A leucine sits at the centre of the site considered here, on a helix of the target, the aryl-sulfate sulfotransferase of Methylocystis bryophila. The binder is a 90-residue helical miniprotein. All structures and binding effects described here are computed, and none is measured.

Target sequence: MEKNLDPGPPQKRSITIAGHKTSVSLEAAFWNVLRQLALDEGSSLAALVAKVDAGRGKANLSSALRVYALERTARAE

Starting binder sequence: LNNIRREVRSSRRIKRVYRRLKGRLSSRFRTLVITMLLSQLRRLRRRLRRALRNGEGTAEAEALLAEVEELEEEMEEEEEEEEERRRRAA

Predicted structure:
């Protein structure tokens, strides 16, 4: 009954990146954070995901997106 | 076991980043991350215990289980710290 802090299972979404569909699985709470970050940056969720994908280096995309959410949500100070 | 190994590595990375940034995150977001990681780690522990019962990759599965248990312990400490922080703010 008291499960309001449970993020739930990862939700899979298909995102088009550079003309290719990519499947990304993230918890709903992380999707909501990324959506808000995209709004704050004046971009779409798909554009934000594409940016992270381009810069992810050795990490898989889902992991890079979670890290991005952490880093962008953290205050500079 | 390859899938599990990747998920353990991902969890370790996120925990490391979280510990570095937690003082700069909101209470709500700290709780979100802690809850997500604990849920993920507990699922991984169950999968690893199943693999061990089936005799699959015994040495690697044992090493991964130890890592998951360590990560879980660390995140439970973070959970307790966050609960204490909320009590002081109330």
């Amino acid at each position: 009954m008291e499960k309001n802090l449970d993020p739930g299972p990862p939700q899979k979404r298909s995102i088009t990146i550079a003309g290719h569909k990519t499947s990304v699985s993230l918890e709903a709470a992380f999707w909501n954070v990324l959506r808000q970050l995209a709004l704050d940056e004046g971009s779409s969720l798909a554009a934000l995901v594409a940016k992270v994908d381009a810069g992810r280096g050795k990490a898989n995309l889902s992991s890079a997106l979670r890290v991005y959410a952490l880093e962008r949500t953290a205050r500079a100070e | 076991l390859n899938n599990i190994r990747r998920e353990v590595r991902s969890s370790r990375r996120i925990k490391r980043v979280y510990r570095r940034l937690k003082g700069r995150l909101s209470s709500r977001f700290r709780t979100l991350v802690i809850t997500m990681l604990l849920s993920q780690l507990r699922r991984l522990r169950r999968r690893l215990r199943r693999a061990l019962r089936n005799g699959e990759g015994t040495a690697e599965a044992e090493a991964l289980l130890a890592e998951v248990e360590e990560l879980e312990e660390e995140m439970e400490e973070e959970e307790e710290e966050e609960e204490e922080r909320r009590r002081r703010a109330a």

That leucine is L70. The binder's first helix runs past it, from the target's R66 to the loop holding A74 and R75. Its second helix meets L70 too, and reaches P7 near the target's N-terminus. Each step mutates the baseline, the best design so far.

The first step introduces S10T and R24N, and predicted affinity declines sharply. In the baseline's first helix, S10 only grazes the target's S63, whereas R24 lies against A74, R75 and E77 and hydrogen-bonds to the R75 backbone. Asparagine may be too short to cover this loop, but the variant cannot be placed reliably on the target, so its contacts are unknown.

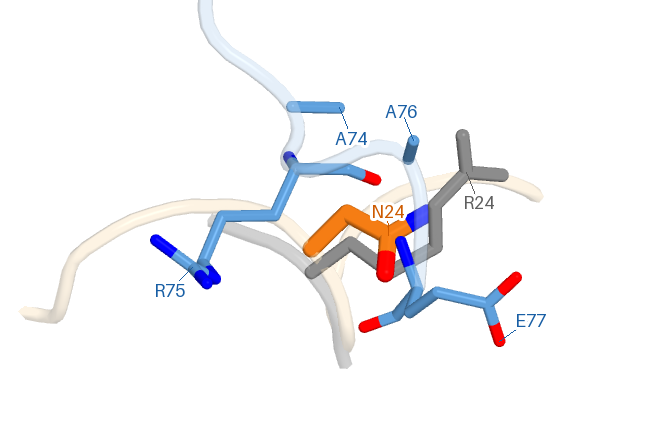
R24N near the target's A74, R75, A76 and E77, with the variant laid onto the earlier pose (old side chain gray, new one orange, target residues blue). These views use one predicted model apiece and draw its polar contacts as dashes; only those that persist from model to model count as bonds in the text.

The variant combining R24N with R43V is predicted to lose affinity. R43, on the binder's second helix, has only a slight contact with the target's P10, and again no dependable complex emerges. Suspicion falls on the shared R24N, although it is never tested alone.

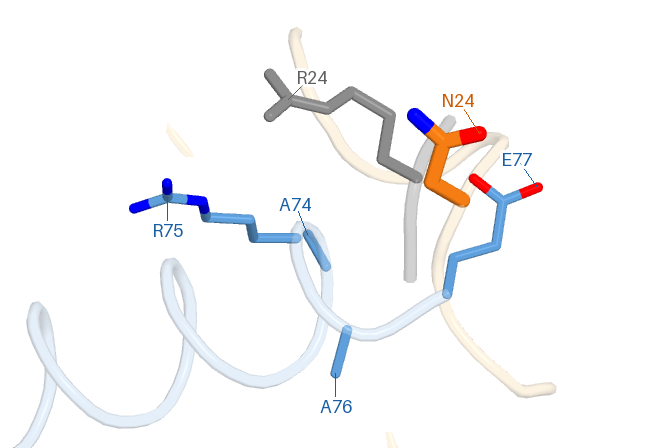
R24N beside the target's A74, R75, A76 and E77.

With I14V and R28D, the modelled hold on the target tightens. I14, in the first helix, rests on the target's R66, while the smaller valine lightly touches S63, R66, V67 and L70. On the second helix, R28 has no stable partner and D28 brushes the target's L5. An easier fit or less positive charge could be responsible. Both mutations enter the baseline.

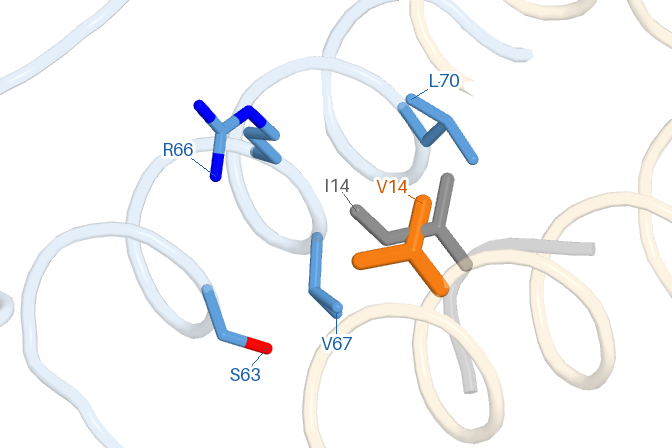
I14V among the target's S63, R66, V67 and L70.

Set against this baseline, the F29H and T31H variant is a weaker predicted binder. The binder's F29, on the second helix, fills a largely nonpolar patch formed by the target's V33, A69, L70 and T73, of which histidine retains only T73. H31 reaches the target's L5, which T31 does not steadily do here, but this apparently cannot offset a polar ring in that patch.

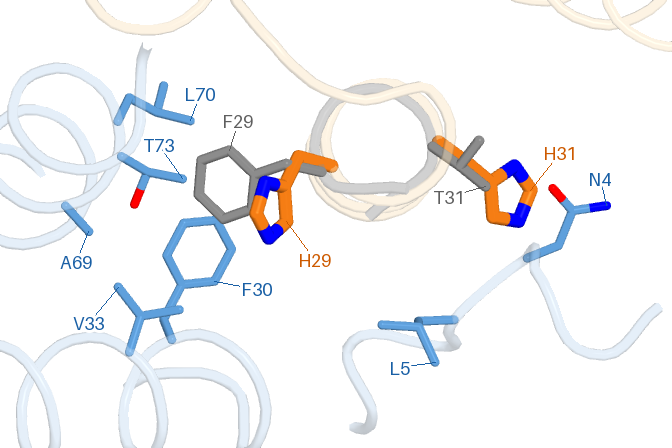
F29H and T31H with the target's N4, L5, F30, V33, A69, L70 and T73.

If L21I, T35M and Q40S were made, predicted binding would probably be little changed. L21, in the first helix, spans the target's L70, E71 and A74, whereas isoleucine keeps only L70. In the second helix, M35 sits on the target's P7 as threonine does, S40 retains a faint contact with E27 but not R66, and F29 loses A69. The contacts do not explain why these losses cost so little. The baseline stays.

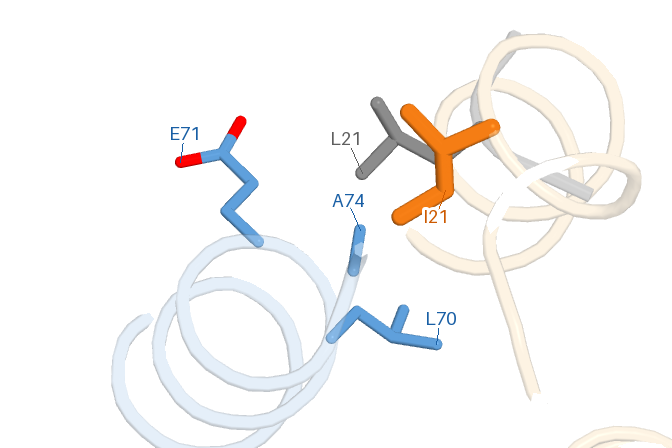
L21I facing the target's L70, E71 and A74.

For the F29M and V33T variant, computed binding strength seems higher than the baseline's. Methionine only skims the target's F30, V33, L70 and T73, where phenylalanine is firmly seated. The binder's T33 keeps the valine's contact with L70, and its loop residue L25 now reaches L70 as well. A flexible, still nonpolar residue at position 29 may let its neighbours settle closer, though the two mutations are not separated. Both are carried forward.

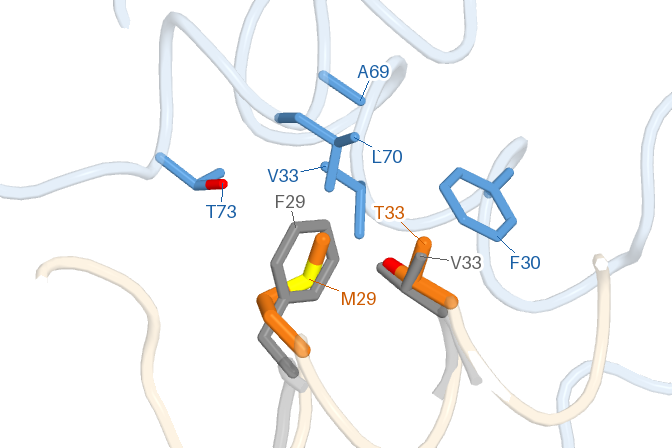
F29M and V33T with the target's F30, V33, A69, L70 and T73.

The next step brings V17T, G23A and T58G, and predicted affinity shows no real departure from the baseline. In the first helix, threonine has much the shape of V17 and covers the target's V67 and L70 in the same way, while A23 grazes R75 as glycine does. Position 58, in the third helix, makes no lasting contact in either form. None is adopted.

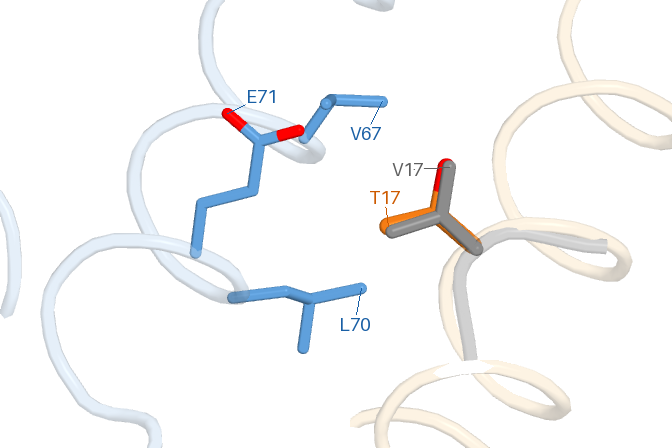
V17T against the target's V67, L70 and E71.

The variant carrying just V17T and T58G is expected to keep its affinity. The binder's T17 again lies on the target's V67 and L70, and G58 has no target partner, suggesting that position 17 accepts a hydroxyl in place of a methyl group. The baseline is unchanged.

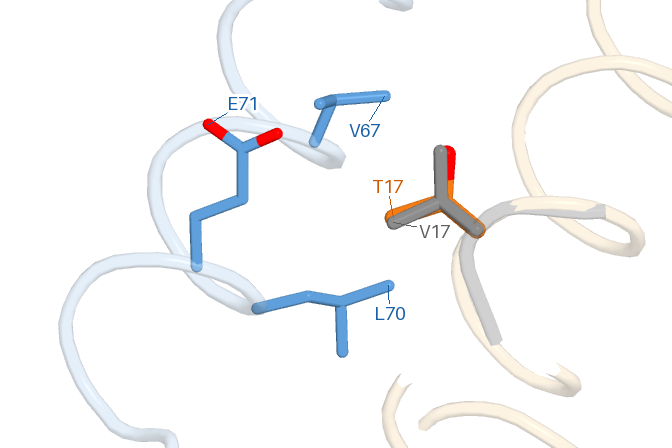
V17T with the target's V67, L70 and E71.

With V17A, Q40Y and R86K, the modelled hold is neither tighter nor looser. Alanine keeps the target's V67 but falls short of L70, and the binder's L21 loses A74. Y40 and the third helix's K86 give up marginal contacts with R66 and L5, respectively. Meanwhile the binder's R13 gains A59 and its V14 settles on S63, which may compensate. These mutations are set aside.

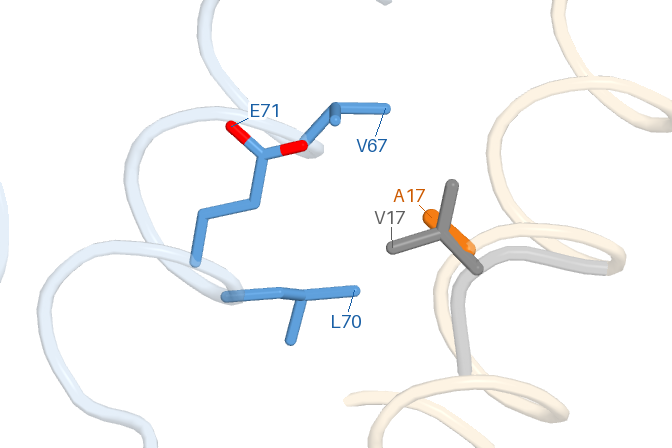
V17A opposite the target's V67, L70 and E71.

The R13V, R24F and R43V variant is predicted to be a much weaker binder than the baseline. R13, in the first helix, leans on the target's V67, while valine only skims V67 and S63. F24 keeps A74 but loses R75, E77 and the hydrogen bonds to R75. V43 no longer reaches P10, on which R43 now rests. All three changes remove a long, charged side chain, so the cost cannot be assigned to one.

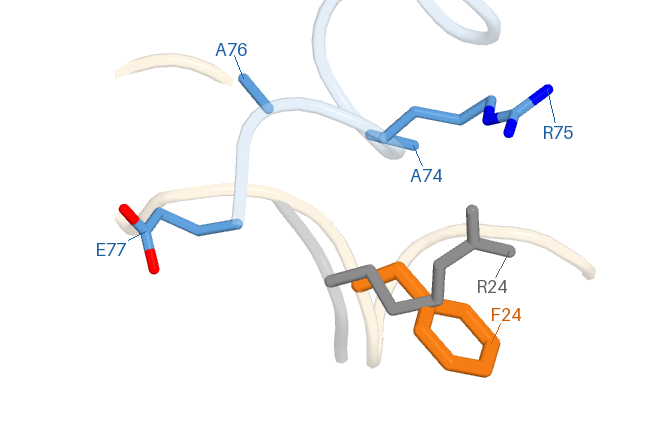
R24F beside the target's A74, R75, A76 and E77.

If M29H and L32R were made, predicted binding would probably be severely compromised. Histidine keeps slight contacts with the target's V33 and T73 but loses F30 and L70. L32, on the second helix, nestles among the target's L5, P7 and A29; arginine loses A29, and the binder's M36 and R43 slip off P7 and P10. Polar and charged groups seem to unsettle this nonpolar face.

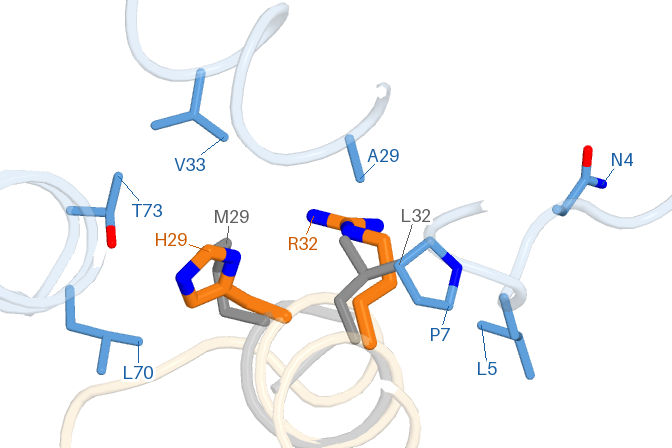
M29H and L32R with the target's N4, L5, P7, A29, V33, L70 and T73.

For the V17T, G23A and S39N variant, computed binding strength seems higher than the baseline's. The binder's T17 still covers V67 and L70, the backbone of A23 now hydrogen-bonds to the target's R75, and R13 gains A59. On the second helix, N39 brushes the target's P7, where serine has no stable contact. Since the first two mutations made no difference alongside T58G, S39N plausibly contributes, but it is not tested alone. All three join the baseline.

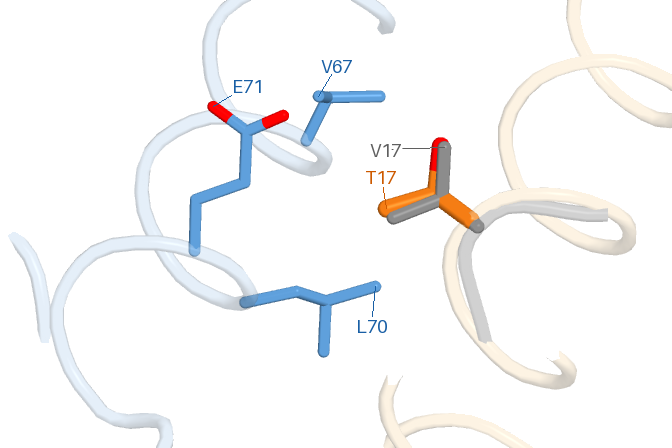
V17T near the target's V67, L70 and E71.

V8I and T58G together leave predicted affinity about where it was. Neither position 8 in the binder's first helix nor position 58 in its third engages the target before or after, which fits the result. Neither mutation is retained.

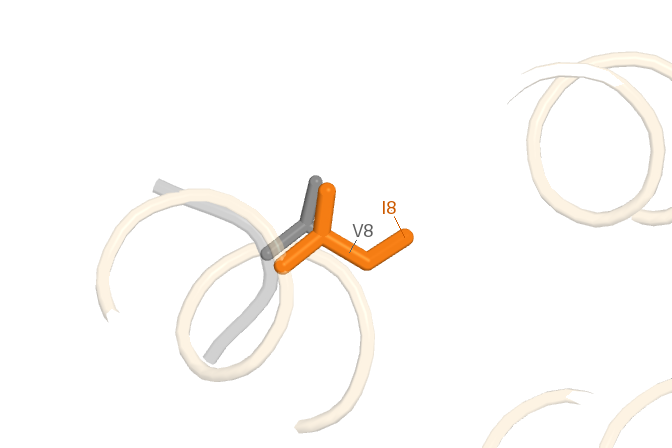
V8I, with no target residue close enough to be drawn.

The V14W, M36E and R86W variant is predicted to lose a great deal of affinity, and yields no trustworthy bound structure. In the baseline, the binder's M36 extends from the second helix to the target's P7, E27, F30 and R66, V14 rests on S63, and R86 grazes L5. Glutamate would put a negative charge beside E27 and nonpolar residues, and tryptophan might crowd position 14, but both explanations are conjecture.

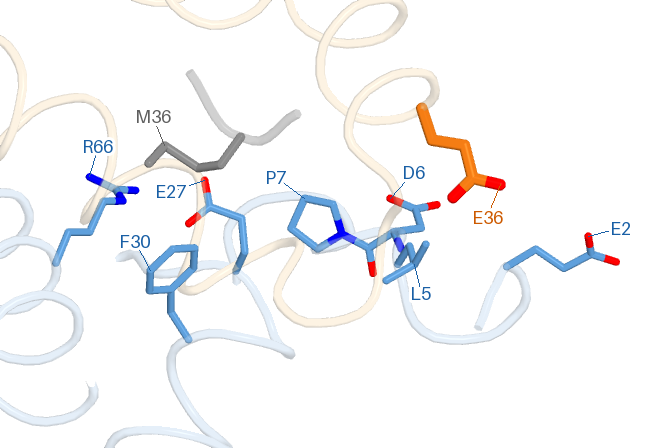
M36E, laid onto the earlier pose, with the target's E2, L5, D6, P7, E27, F30 and R66.

With R13Q and R24F, the modelled hold loosens. The binder's Q13 keeps the target's V67 and trades A59 for a hydrogen bond to S63. F24 retains A74 and the backbone-to-backbone bond with R75, but loses the arginine's other hydrogen bond and its packing there, and the bond from A23 also disappears. Phenylalanine has no polar side-chain group to offer the loop, which may explain part of the decline.

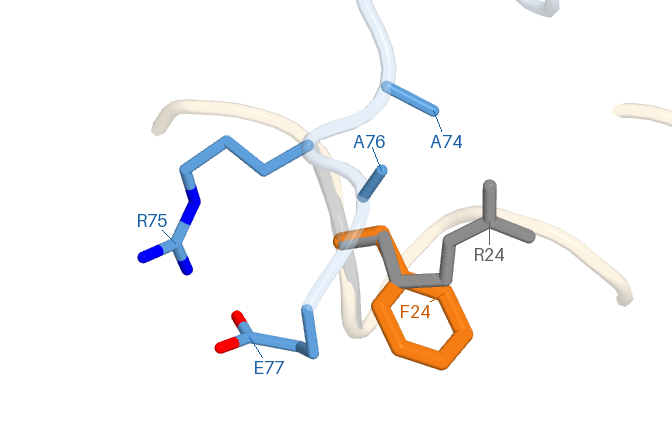
R24F next to the target's A74, R75, A76 and E77.

Set against the baseline, the V14A and A23G variant is a weaker predicted binder. Alanine gives up the valine's contact with the target's S63 and only grazes L70, while the binder's R13 loses A59. G23 preserves the backbone bond to R75. The contacts therefore point to an underfilled position 14, although glycine may also make the helix less stable.

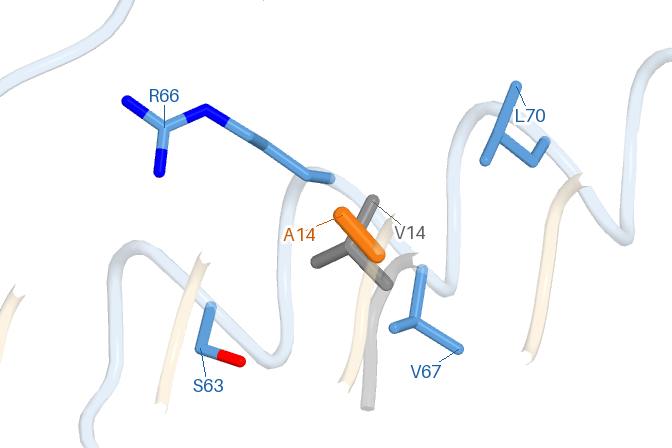
V14A among the target's S63, R66, V67 and L70.

The best design overall carries I14V, V17T, G23A, R28D, F29M, V33T and S39N. It is predicted to bind far better than the starting design, and its interface is modelled with confidence.

Final binder sequence: LNNIRREVRSSRRVKRTYRRLKARLSSDMRTLTITMLLNQLRRLRRRLRRALRNGEGTAEAEALLAEVEELEEEMEEEEEEEEERRRRAA

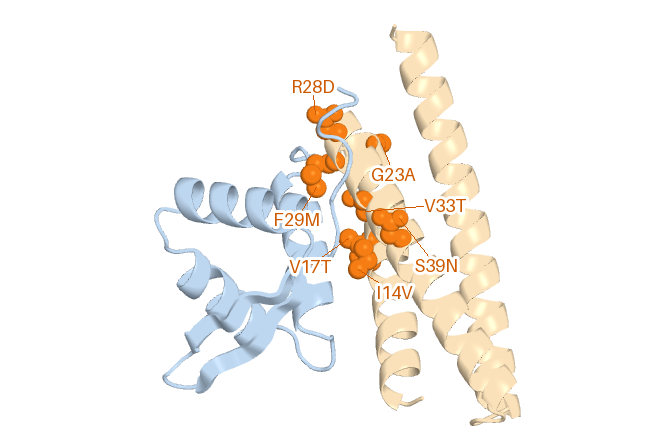
The final complex, with the target pale blue, the binder pale orange and side chains that differ from the start as orange spheres.

For this target, the predictions favor a mostly nonpolar cover over L70, supplied by the binder's T17, L21, L25 and T33, with threonine acceptable at 17 and 33. Position 14 seems to suit a modest branched residue such as valine, and position 29 a nonpolar one such as methionine. On the second helix, L32 and M36 carry the contact with the target's P7 and its surroundings, supported by D28 and T31 on L5 and T35 on P7. Arginines line the edges: the binder's R13 lies on A59 and V67, R20 forms a salt bridge with E71, R43 rests on P10, and R24 joins A23 in hydrogen-bonding to R75.

The predictions argue against replacing the binder's R24, placing histidine at 29, introducing charge at 32 or 36, and making position 14 very small or very bulky. Each of these changes came with other mutations, so the individual preferences remain inferences.